# Reading an antibody interface with VapC32

The target is the probable ribonuclease VapC32 from Pseudomonadota, possibly a single domain of it: MMLVDSAIWIDHFDGRNTSLQPLLEQDGVLTHPLVITEIALGNLPQRDSTLQILQNLPHIEEASHAEALALLHSQRLDGSGIGCVDLHLLCAVKRRPGTRLWTRDRKLNKAATAMGLAGHPAAA

The starting binder is an antibody Fv: VH: QVQLQQSGAEVMKPGASVKISCKGTGYDFDMGSMEWVKQRPGHGLERIGEIDLLWDVTNYNEKFRGKATFTADKSSKTAYMQLSSLTSEDSAVYYCARGADDNPAMSYWGQGTSVTVSS VL: DVLMTQTPLSLPVSLGDQASISCRSSQSPVDFLIIPYVEWYLQKPGQSPKLLIYKNSNRASGVPDRFSGSGSGTDFTLKISRVEAEDLGVYYCFQYYLGKGTFGGGTKLEIK

Predicted starting complex, target first:
Amino acid sequence: MMLVDSAIWIDHFDGRNTSLQPLLEQDGVLTHPLVITEIALGNLPQRDSTLQILQNLPHIEEASHAEALALLHSQRLDGSGIGCVDLHLLCAVKRRPGTRLWTRDRKLNKAATAMGLAGHPAAA
Amino acid sequence: QVQLQQSGAEVMKPGASVKISCKGTGYDFDMGSMEWVKQRPGHGLERIGEIDLLWDVTNYNEKFRGKATFTADKSSKTAYMQLSSLTSEDSAVYYCARGADDNPAMSYWGQGTSVTVSS
Amino acid sequence: DVLMTQTPLSLPVSLGDQASISCRSSQSPVDFLIIPYVEWYLQKPGQSPKLLIYKNSNRASGVPDRFSGSGSGTDFTLKISRVEAEDLGVYYCFQYYLGKGTFGGGTKLEIK
């Protein structure tokens, strides 16, 4: 299963993503409350139904703030340029074996790759 | 400043293959997609497809599946399009193009590469 | 693939006129959670295309406010409120949908 970040969702809404739709049809998508919140802060197509559908997708188990701070320290992510949401997504994915983070943000992807957590549904 | 510099004009025989390069500078090359566009003389623009430079994932418009092949060399910041089994229908100007960081619409275009297929 | 039908093919104008270009998509916007936005491009003679409008109505950086895009569903319009000489060239609409992208056939904006 794949945790999908907000930028990938936005690309999908804009018709610019090709791989999310097949992954959704295979029940391969996990979401996160912070990803839903980031999406909700933007402009959405059919806002109420979109948010309801996102909220009904399977959720990855959230890490605590303490767990996220511990990951920040242990992986030396200070000054890496990732944000608070990014840190929580990394932490959540790290806690769940077999799950990867799909992002197009360079700094988040670099951190996820270094931890062996980055993925893409069409990549080998 | 974002710049896309394409390789020079090519004159090819029918049945040959050609490889066009597009070197990107002034941005993070590995992030985002490179688009490829065809324009035949007297015709409009025709999108060929794209390569996602982060993951090397390709998407081709159906007409060009099997005709065009996209690759990239991240160390040289260069995207490539190979056209196979050339015919007179492949005689055109070919553009590379890409979006900005926050906008996938094609904000930046190469200067174009002319390919002429003649017997 | 999506078909983009663009009209007119040629649009002769006088400088200072309003111009209007139409684009119709064969794509229905009924797919799950997707808005099939339209982009508009201008190609001047001897030049590469230039992005004018994205997401139906947003002007790209450096595009004058005399350019406006509108539309939804399958019908989209580009308007130029006062045509200037630098606006002459061929206009293309474009739609990207599920990995496929299609340009309209083009509209040549030229002096009467």
């Amino acid at each position: 299963m794949m945790l999908v970040d907000s930028a990938i969702w936005i690309d999908h809404f804009d018709g610019r993503n090709t791989s999310l739709q097949p992954l959704l049809e295979q029940d391969g998508v996990l979401t996160h409350p912070l990803v839903i919140t980031e999406i909700a802060l933007g402009n959405l197509p059919q806002r109420d139904s979109t948010l309801q559908i996102l909220q009904n997708l399977p959720h990855i188990e959230e890490a605590s703030h303490a767990e996220a701070l511990a990951l920040l320290h242990s992986q030396r992510l200070d000054g890496s340029g990732i944000g608070c949401v990014d840190l929580h997504l990394l932490c959540a994915v790290k806690r769940r074996p077999g799950t990867r983070l799909w992002t197009r943000d360079r700094k988040l992807n670099k951190a996820a790759t270094a931890m062996g957590l980055a993925g893409h549904p069409a990549a080998a | 400043q974002v710049q896309l510099q394409q390789s020079g004009a090519e004159v090819m025989k029918p049945g040959a293959s050609v490889k066009i390069s597009c070197k990107g500078t002034g941005y993070d090359f590995d992030m985002g997609s490179m688009e490829w566009v065809k324009q035949r003389p007297g015709h409009g623009l025709e999108r060929i497809g794209e390569i996602d430079l982060l993951w090397d994932v390709t998407n081709y418009n159906e007409k060009f599946r099997g005709k065009a092949t996209f690759t990239a060399d991240k160390s040289s910041k260069t995207a490539y399009m190979q056209l196979s089994s050339l015919t007179s229908e492949d005689s055109a100007v070919y553009y590379c193009a890409r979006g900005a960081d926050d906008n996938p619409a094609m904000s930046y275009w190469g200067q174009g590469t002319s390919v002429t297929v003649s017997s | 693939d999506v078909l983009m039908t663009q009209t007119p093919l040629s649009l002769p104008v006088s400088l200072g006129d309003q111009a209007s270009i139409s684009c119709r998509s064969s794509q229905s916007p009924v797919d799950f959670l997707i808005i099939p936005y339209v982009e508009w491009y201008l190609q001047k003679p001897g030049q590469s295309p230039k992005l004018l409008i994205y997401k139906n109505s947003n002007r790209a950086s450096g595009v004058p406010d005399r350019f406006s895009g509108s539309g939804s569903g399958t019908d989209f319009t580009l308007k130029i409120s006062r045509v200037e000489a630098e606006d002459l060239g061929v206009y293309y609409c474009f739609q990207y949908y599920l990995g496929k992208g299609t340009f309209g056939g083009g509209t040549k904006l030229e002096i009467k």

Numbering runs sequentially along each chain. All structures and outcomes here are computed predictions, and experiments might show something different.

The starting design spans two patches. Its heavy chain meets target R106, N109 and the stretch around H120. Its light chain sets hydrophobic side chains against target F13 and I53, while light-chain K55 and E39 form salt bridges with target D14 and R16, respectively.

## 1. Heavy-chain V57R

Binding is modelled for heavy-chain V57R, which hurts it greatly. Valine rests against target H120 and A122, whereas the arginine candidate cannot be placed reliably. A long, charged side chain may fit poorly here, and valine stays.

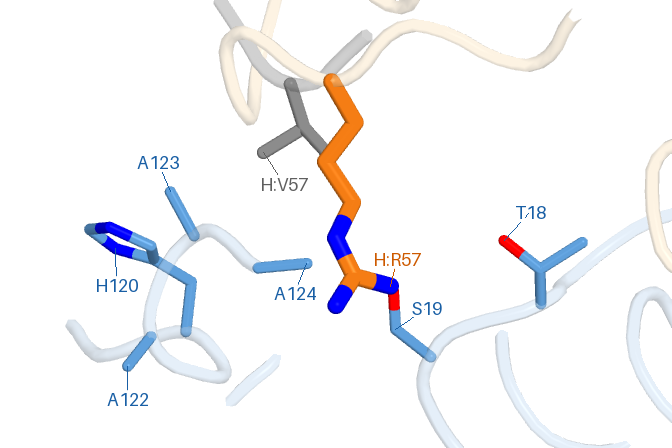
Heavy-chain V57R, with the old side chain gray, the new one orange and target residues, including H120 and A122, blue. These views use one predicted model apiece and draw its polar contacts as dashes; the text counts only contacts that most of the models share.

## 2. Light-chain Y96M

Light-chain Y96M gives a much better predicted binder. Methionine touches target G15 and R16 just as tyrosine does, so the local contacts do not explain the gain. Its flexibility may let the antibody settle differently: heavy-chain L54 now reaches target R104, and heavy-chain W55 hydrogen-bonds to the backbone of target T103. This becomes the best design so far.

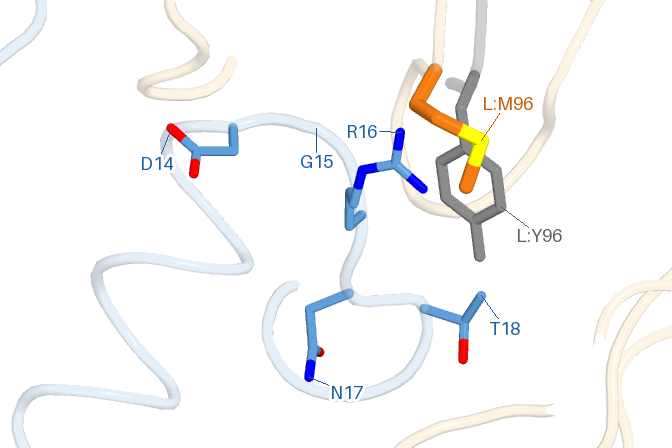
Light-chain Y96M beside target G15 and R16.

## 3. Heavy-chain G32K and W55F, light-chain I34V

The prediction for heavy-chain G32K and W55F with light-chain I34V is sharply reduced affinity. Lysine only grazes target R104, where glycine has no steady contact. Phenylalanine meets target W102, R104 and H120 but lacks tryptophan's ring NH and loses the bond to T103. Valine touches target H12 in place of isoleucine's G15. This candidate alone cannot apportion blame, and none of its replacements is kept.

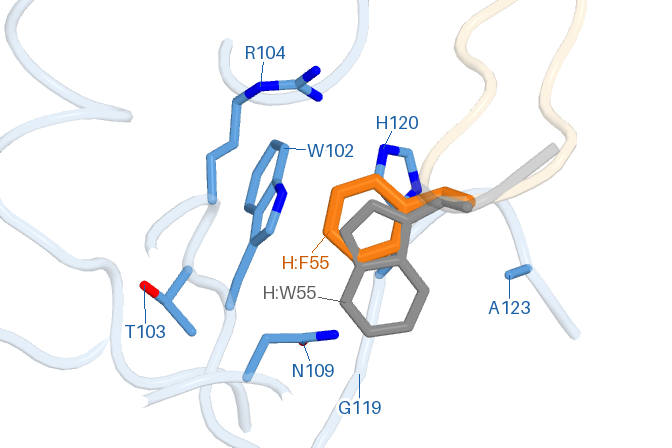
Heavy-chain W55F among target W102, T103, R104 and H120.

## 4. Light-chain L33I, I34R and Y37L

Given light-chain L33I, I34R and Y37L, the binder is expected to bind far worse. Beforehand, leucine contacts target F13 and I53, isoleucine G15, and tyrosine D14 and N43. Afterwards, no dependable arrangement emerges. Adding charge to a hydrophobic loop or removing tyrosine's hydrogen bond to target N43 could be responsible. The set is dropped.

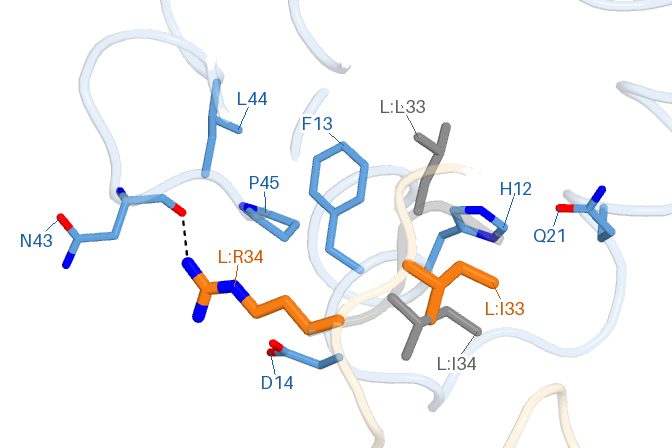
Light-chain I34R and L33I near target H12, F13 and D14.

## 5. Light-chain I34V

Light-chain I34V alone is predicted to leave the antibody much less able to bind. With one carbon fewer, the side chain trades target G15 for H12, a shift that does not readily explain so large a penalty. It suggests that this replacement could account for much of candidate 3's decline. Isoleucine stays.

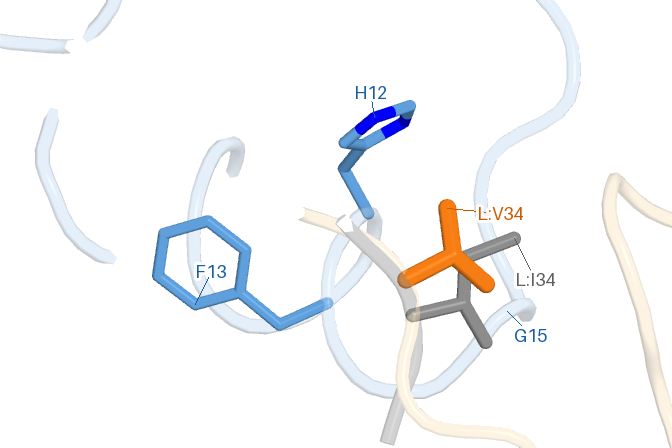
Light-chain I34V beside target H12, F13 and G15.

## 6. Light-chain F32P and L33I

With light-chain F32P and L33I, predicted binding is stronger than for the best design so far. Phenylalanine's contacts with target H12 and Q21 give way to proline lying against I53, with a backbone hydrogen bond to S49. Isoleucine retains leucine's contacts with target F13 and I53 and adds T50.

Nearby, light-chain D31 and I34 gain backbone hydrogen bonds to target Q46. Proline and beta-branched isoleucine both restrict backbone motion, so together they may favor a loop shape that suits this surface. Both are carried forward.

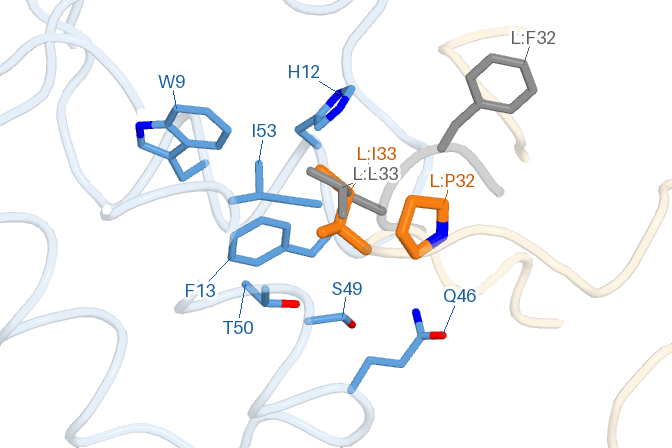
Light-chain F32P and L33I against target F13, S49, T50 and I53.

## 7. Heavy-chain V57T

Modelling heavy-chain V57T shows a large loss of binding. Valine now contacts target H120, A122 and A123, while threonine reaches only H120. The two are similar in size, so swapping a methyl for a hydroxyl probably spoils a nonpolar fit against the alanines. That reading also fits the arginine result, and valine remains.

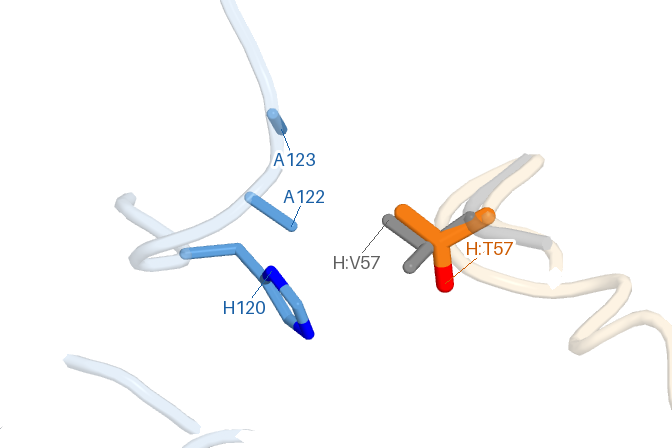
Heavy-chain V57T beside target H120, A122 and A123.

## 8. Light-chain I34V

In the altered loop, light-chain I34V is predicted to reduce affinity. Isoleucine here touches target H12 and F13 and makes a backbone hydrogen bond to Q46; valine keeps only H12. Light-chain D31 also loses its bond to target Q46, although light-chain P32 gains one. Isoleucine's extra carbon seems to help seat both versions of the loop, and it is retained.

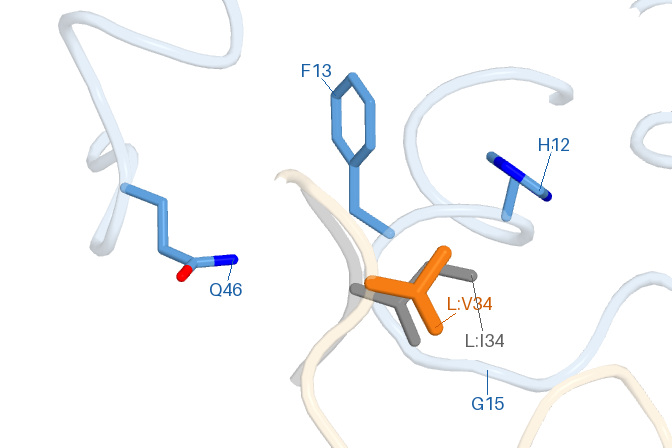
Light-chain I34V near target H12, F13 and Q46.

## 9. Heavy-chain M31A, L54F and W55F

If the binder receives heavy-chain M31A, L54F and W55F, it is expected to bind better. Alanine gives up methionine's contact with target R106 and makes a backbone hydrogen bond to R104. Heavy-chain F54 adds target R106 to leucine's R104 and N109. Heavy-chain F55 loses the bond to target T103 but keeps H120 and gains W102 and R104.

Heavy-chain D52 also forms a salt bridge with target R104. Aromatic rings pack well against arginine's flat, charged end, which may contribute, though no single replacement can be credited. All three are kept.

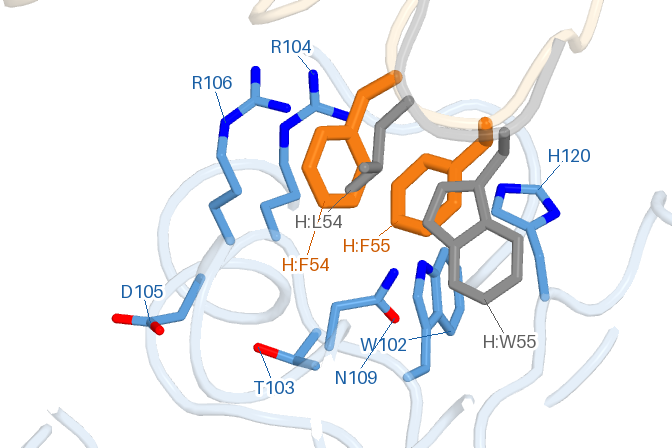
Heavy-chain L54F and W55F among target W102, R104, R106 and H120.

## 10. Light-chain I33Y

The light-chain I33Y variant is computed to be less able to bind. Tyrosine preserves the contacts with target F13 and I53 but exchanges T50 for H12. Neighboring backbone hydrogen bonds to target Q46 and S49 disappear, suggesting that the bulky ring displaces the loop. Isoleucine stays.

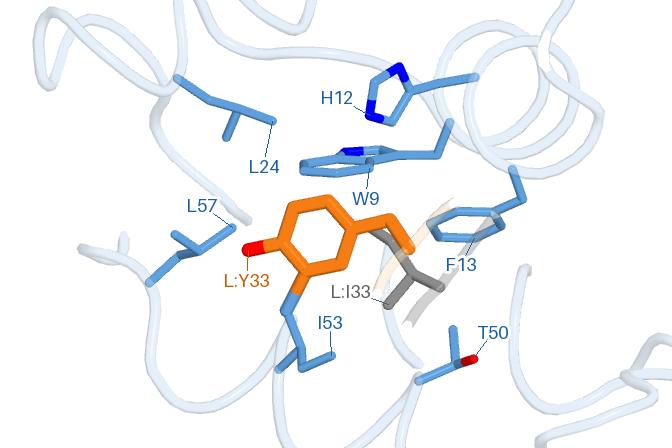
Light-chain I33Y among target H12, F13, T50 and I53.

## 11. Heavy-chain F54R and P104D

With heavy-chain F54R and P104D, predicted binding is far weaker than for the best design so far. The antibody docks differently. Arginine leaves phenylalanine's site to hydrogen-bond with the backbone of target R76, D78 and G79. Aspartate loses proline's contact with target R16 and merely brushes R106 and K107. New hydrogen bonds need not mean improvement, and both replacements are discarded.

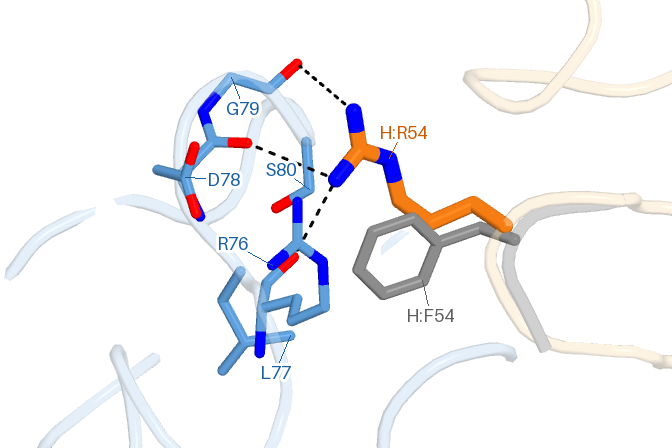
Heavy-chain F54R near target R76, D78 and G79, with the old binder overlaid on the new pose.

## 12. Light-chain P32Y, Y97H and G99S

Binding is computed for light-chain P32Y, Y97H and G99S, which together hurt it severely. Tyrosine abandons proline's partners, target S49 and I53, for H12, Q21 and L24. Light-chain positions 97 and 99 both lose backbone pairing with target G15, although serine bonds to the backbone of T18. Side-chain changes can evidently disturb main-chain contacts, perhaps by reshaping loops. None is kept.

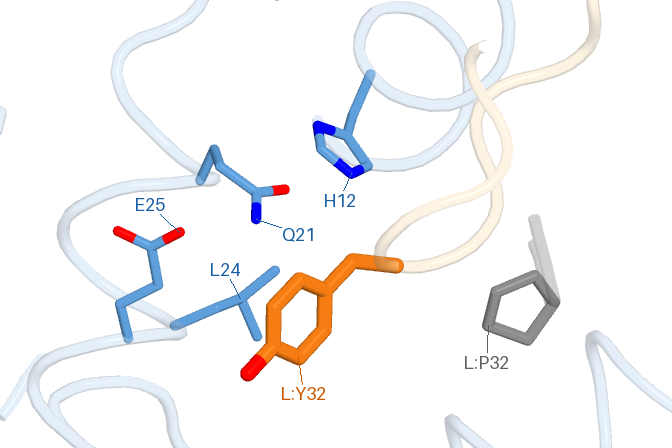
Light-chain P32Y near target H12, Q21 and L24, with the old binder overlaid on the new pose.

## 13. Heavy-chain F54H

Heavy-chain F54H yields a much worse predicted binder. Phenylalanine lies against target R104, R106 and N109, whereas histidine only skims T103 and N109. Backbone hydrogen bonds are lost from both antibody chains. A smaller, more polar ring apparently cannot supply the same packing, so phenylalanine remains.

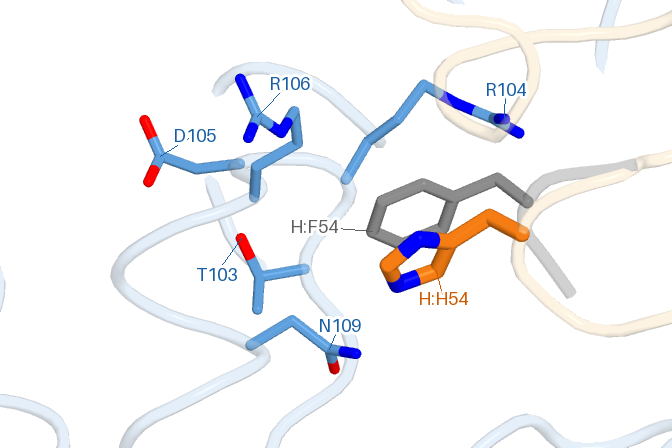
Heavy-chain F54H beside target R104, R106 and N109.

## 14. Heavy-chain F55N, light-chain L98T

The prediction for heavy-chain F55N with light-chain L98T is a large drop in affinity. Phenylalanine contacts target W102, R104 and H120, while leucine touches Q21 and pairs with the G15 backbone. Small polar replacements may sacrifice that packing, but their placement is too uncertain to tell. Neither is adopted.

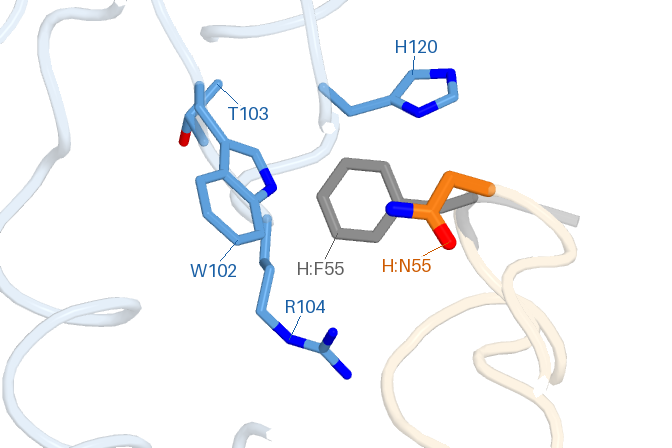
Heavy-chain F55N near target W102, R104 and H120.

## 15. Heavy-chain F55L and P104K

Given heavy-chain F55L and P104K, the antibody is expected to bind much worse. Leucine keeps target H120 but loses W102 and R104. Lysine contacts target R16, as proline does, and adds a backbone hydrogen bond there and a salt bridge with D11. These gains seem insufficient to offset the lost packing and lost light-chain bonds to target Q46 and S49. The pair is dropped.

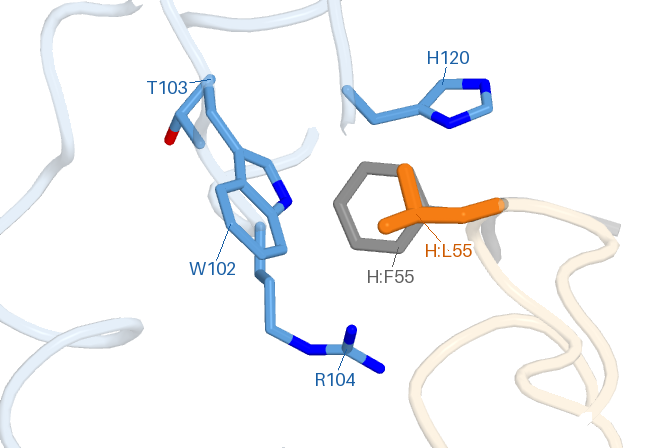
Heavy-chain F55L beside target W102, R104 and H120.

## What this target wants

The best design overall is candidate 9, predicted to bind far better than the start. It carries heavy-chain M31A, L54F and W55F and light-chain F32P, L33I and Y96M: VH: QVQLQQSGAEVMKPGASVKISCKGTGYDFDAGSMEWVKQRPGHGLERIGEIDLFFDVTNYNEKFRGKATFTADKSSKTAYMQLSSLTSEDSAVYYCARGADDNPAMSYWGQGTSVTVSS VL: DVLMTQTPLSLPVSLGDQASISCRSSQSPVDPIIIPYVEWYLQKPGQSPKLLIYKNSNRASGVPDRFSGSGSGTDFTLKISRVEAEDLGVYYCFQMYLGKGTFGGGTKLEIK

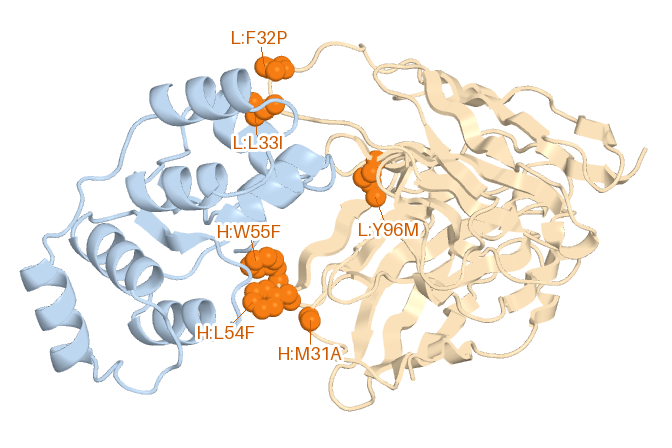
The final complex, with the target pale blue, the binder pale orange and side chains that differ from the start as orange spheres.

On the heavy chain, the predictions favor a nonpolar aromatic ring at 54 against target R104 and R106, and compact, hydrophobic valine at 57. Alanine at 31 and phenylalanine at 55 are supported only in combination. Acidic heavy-chain D28 and D52 pair with the same arginines, though neither is varied.

On the light chain, they favor proline at 32 with isoleucines at 33 and 34 against the target's F13 and I53 patch, and methionine at 96 beside target R16. Light-chain 97–99 pair with the backbone of target G15, while the unvaried light-chain E39 and K55 supply salt bridges.

The predictions argue against polar side chains at heavy-chain 54 and 57, a bulky ring at light-chain 33, shortening light-chain 34, and combinations that remove the ring at heavy-chain 55 or disturb backbone bonds to target G15, Q46 and S49.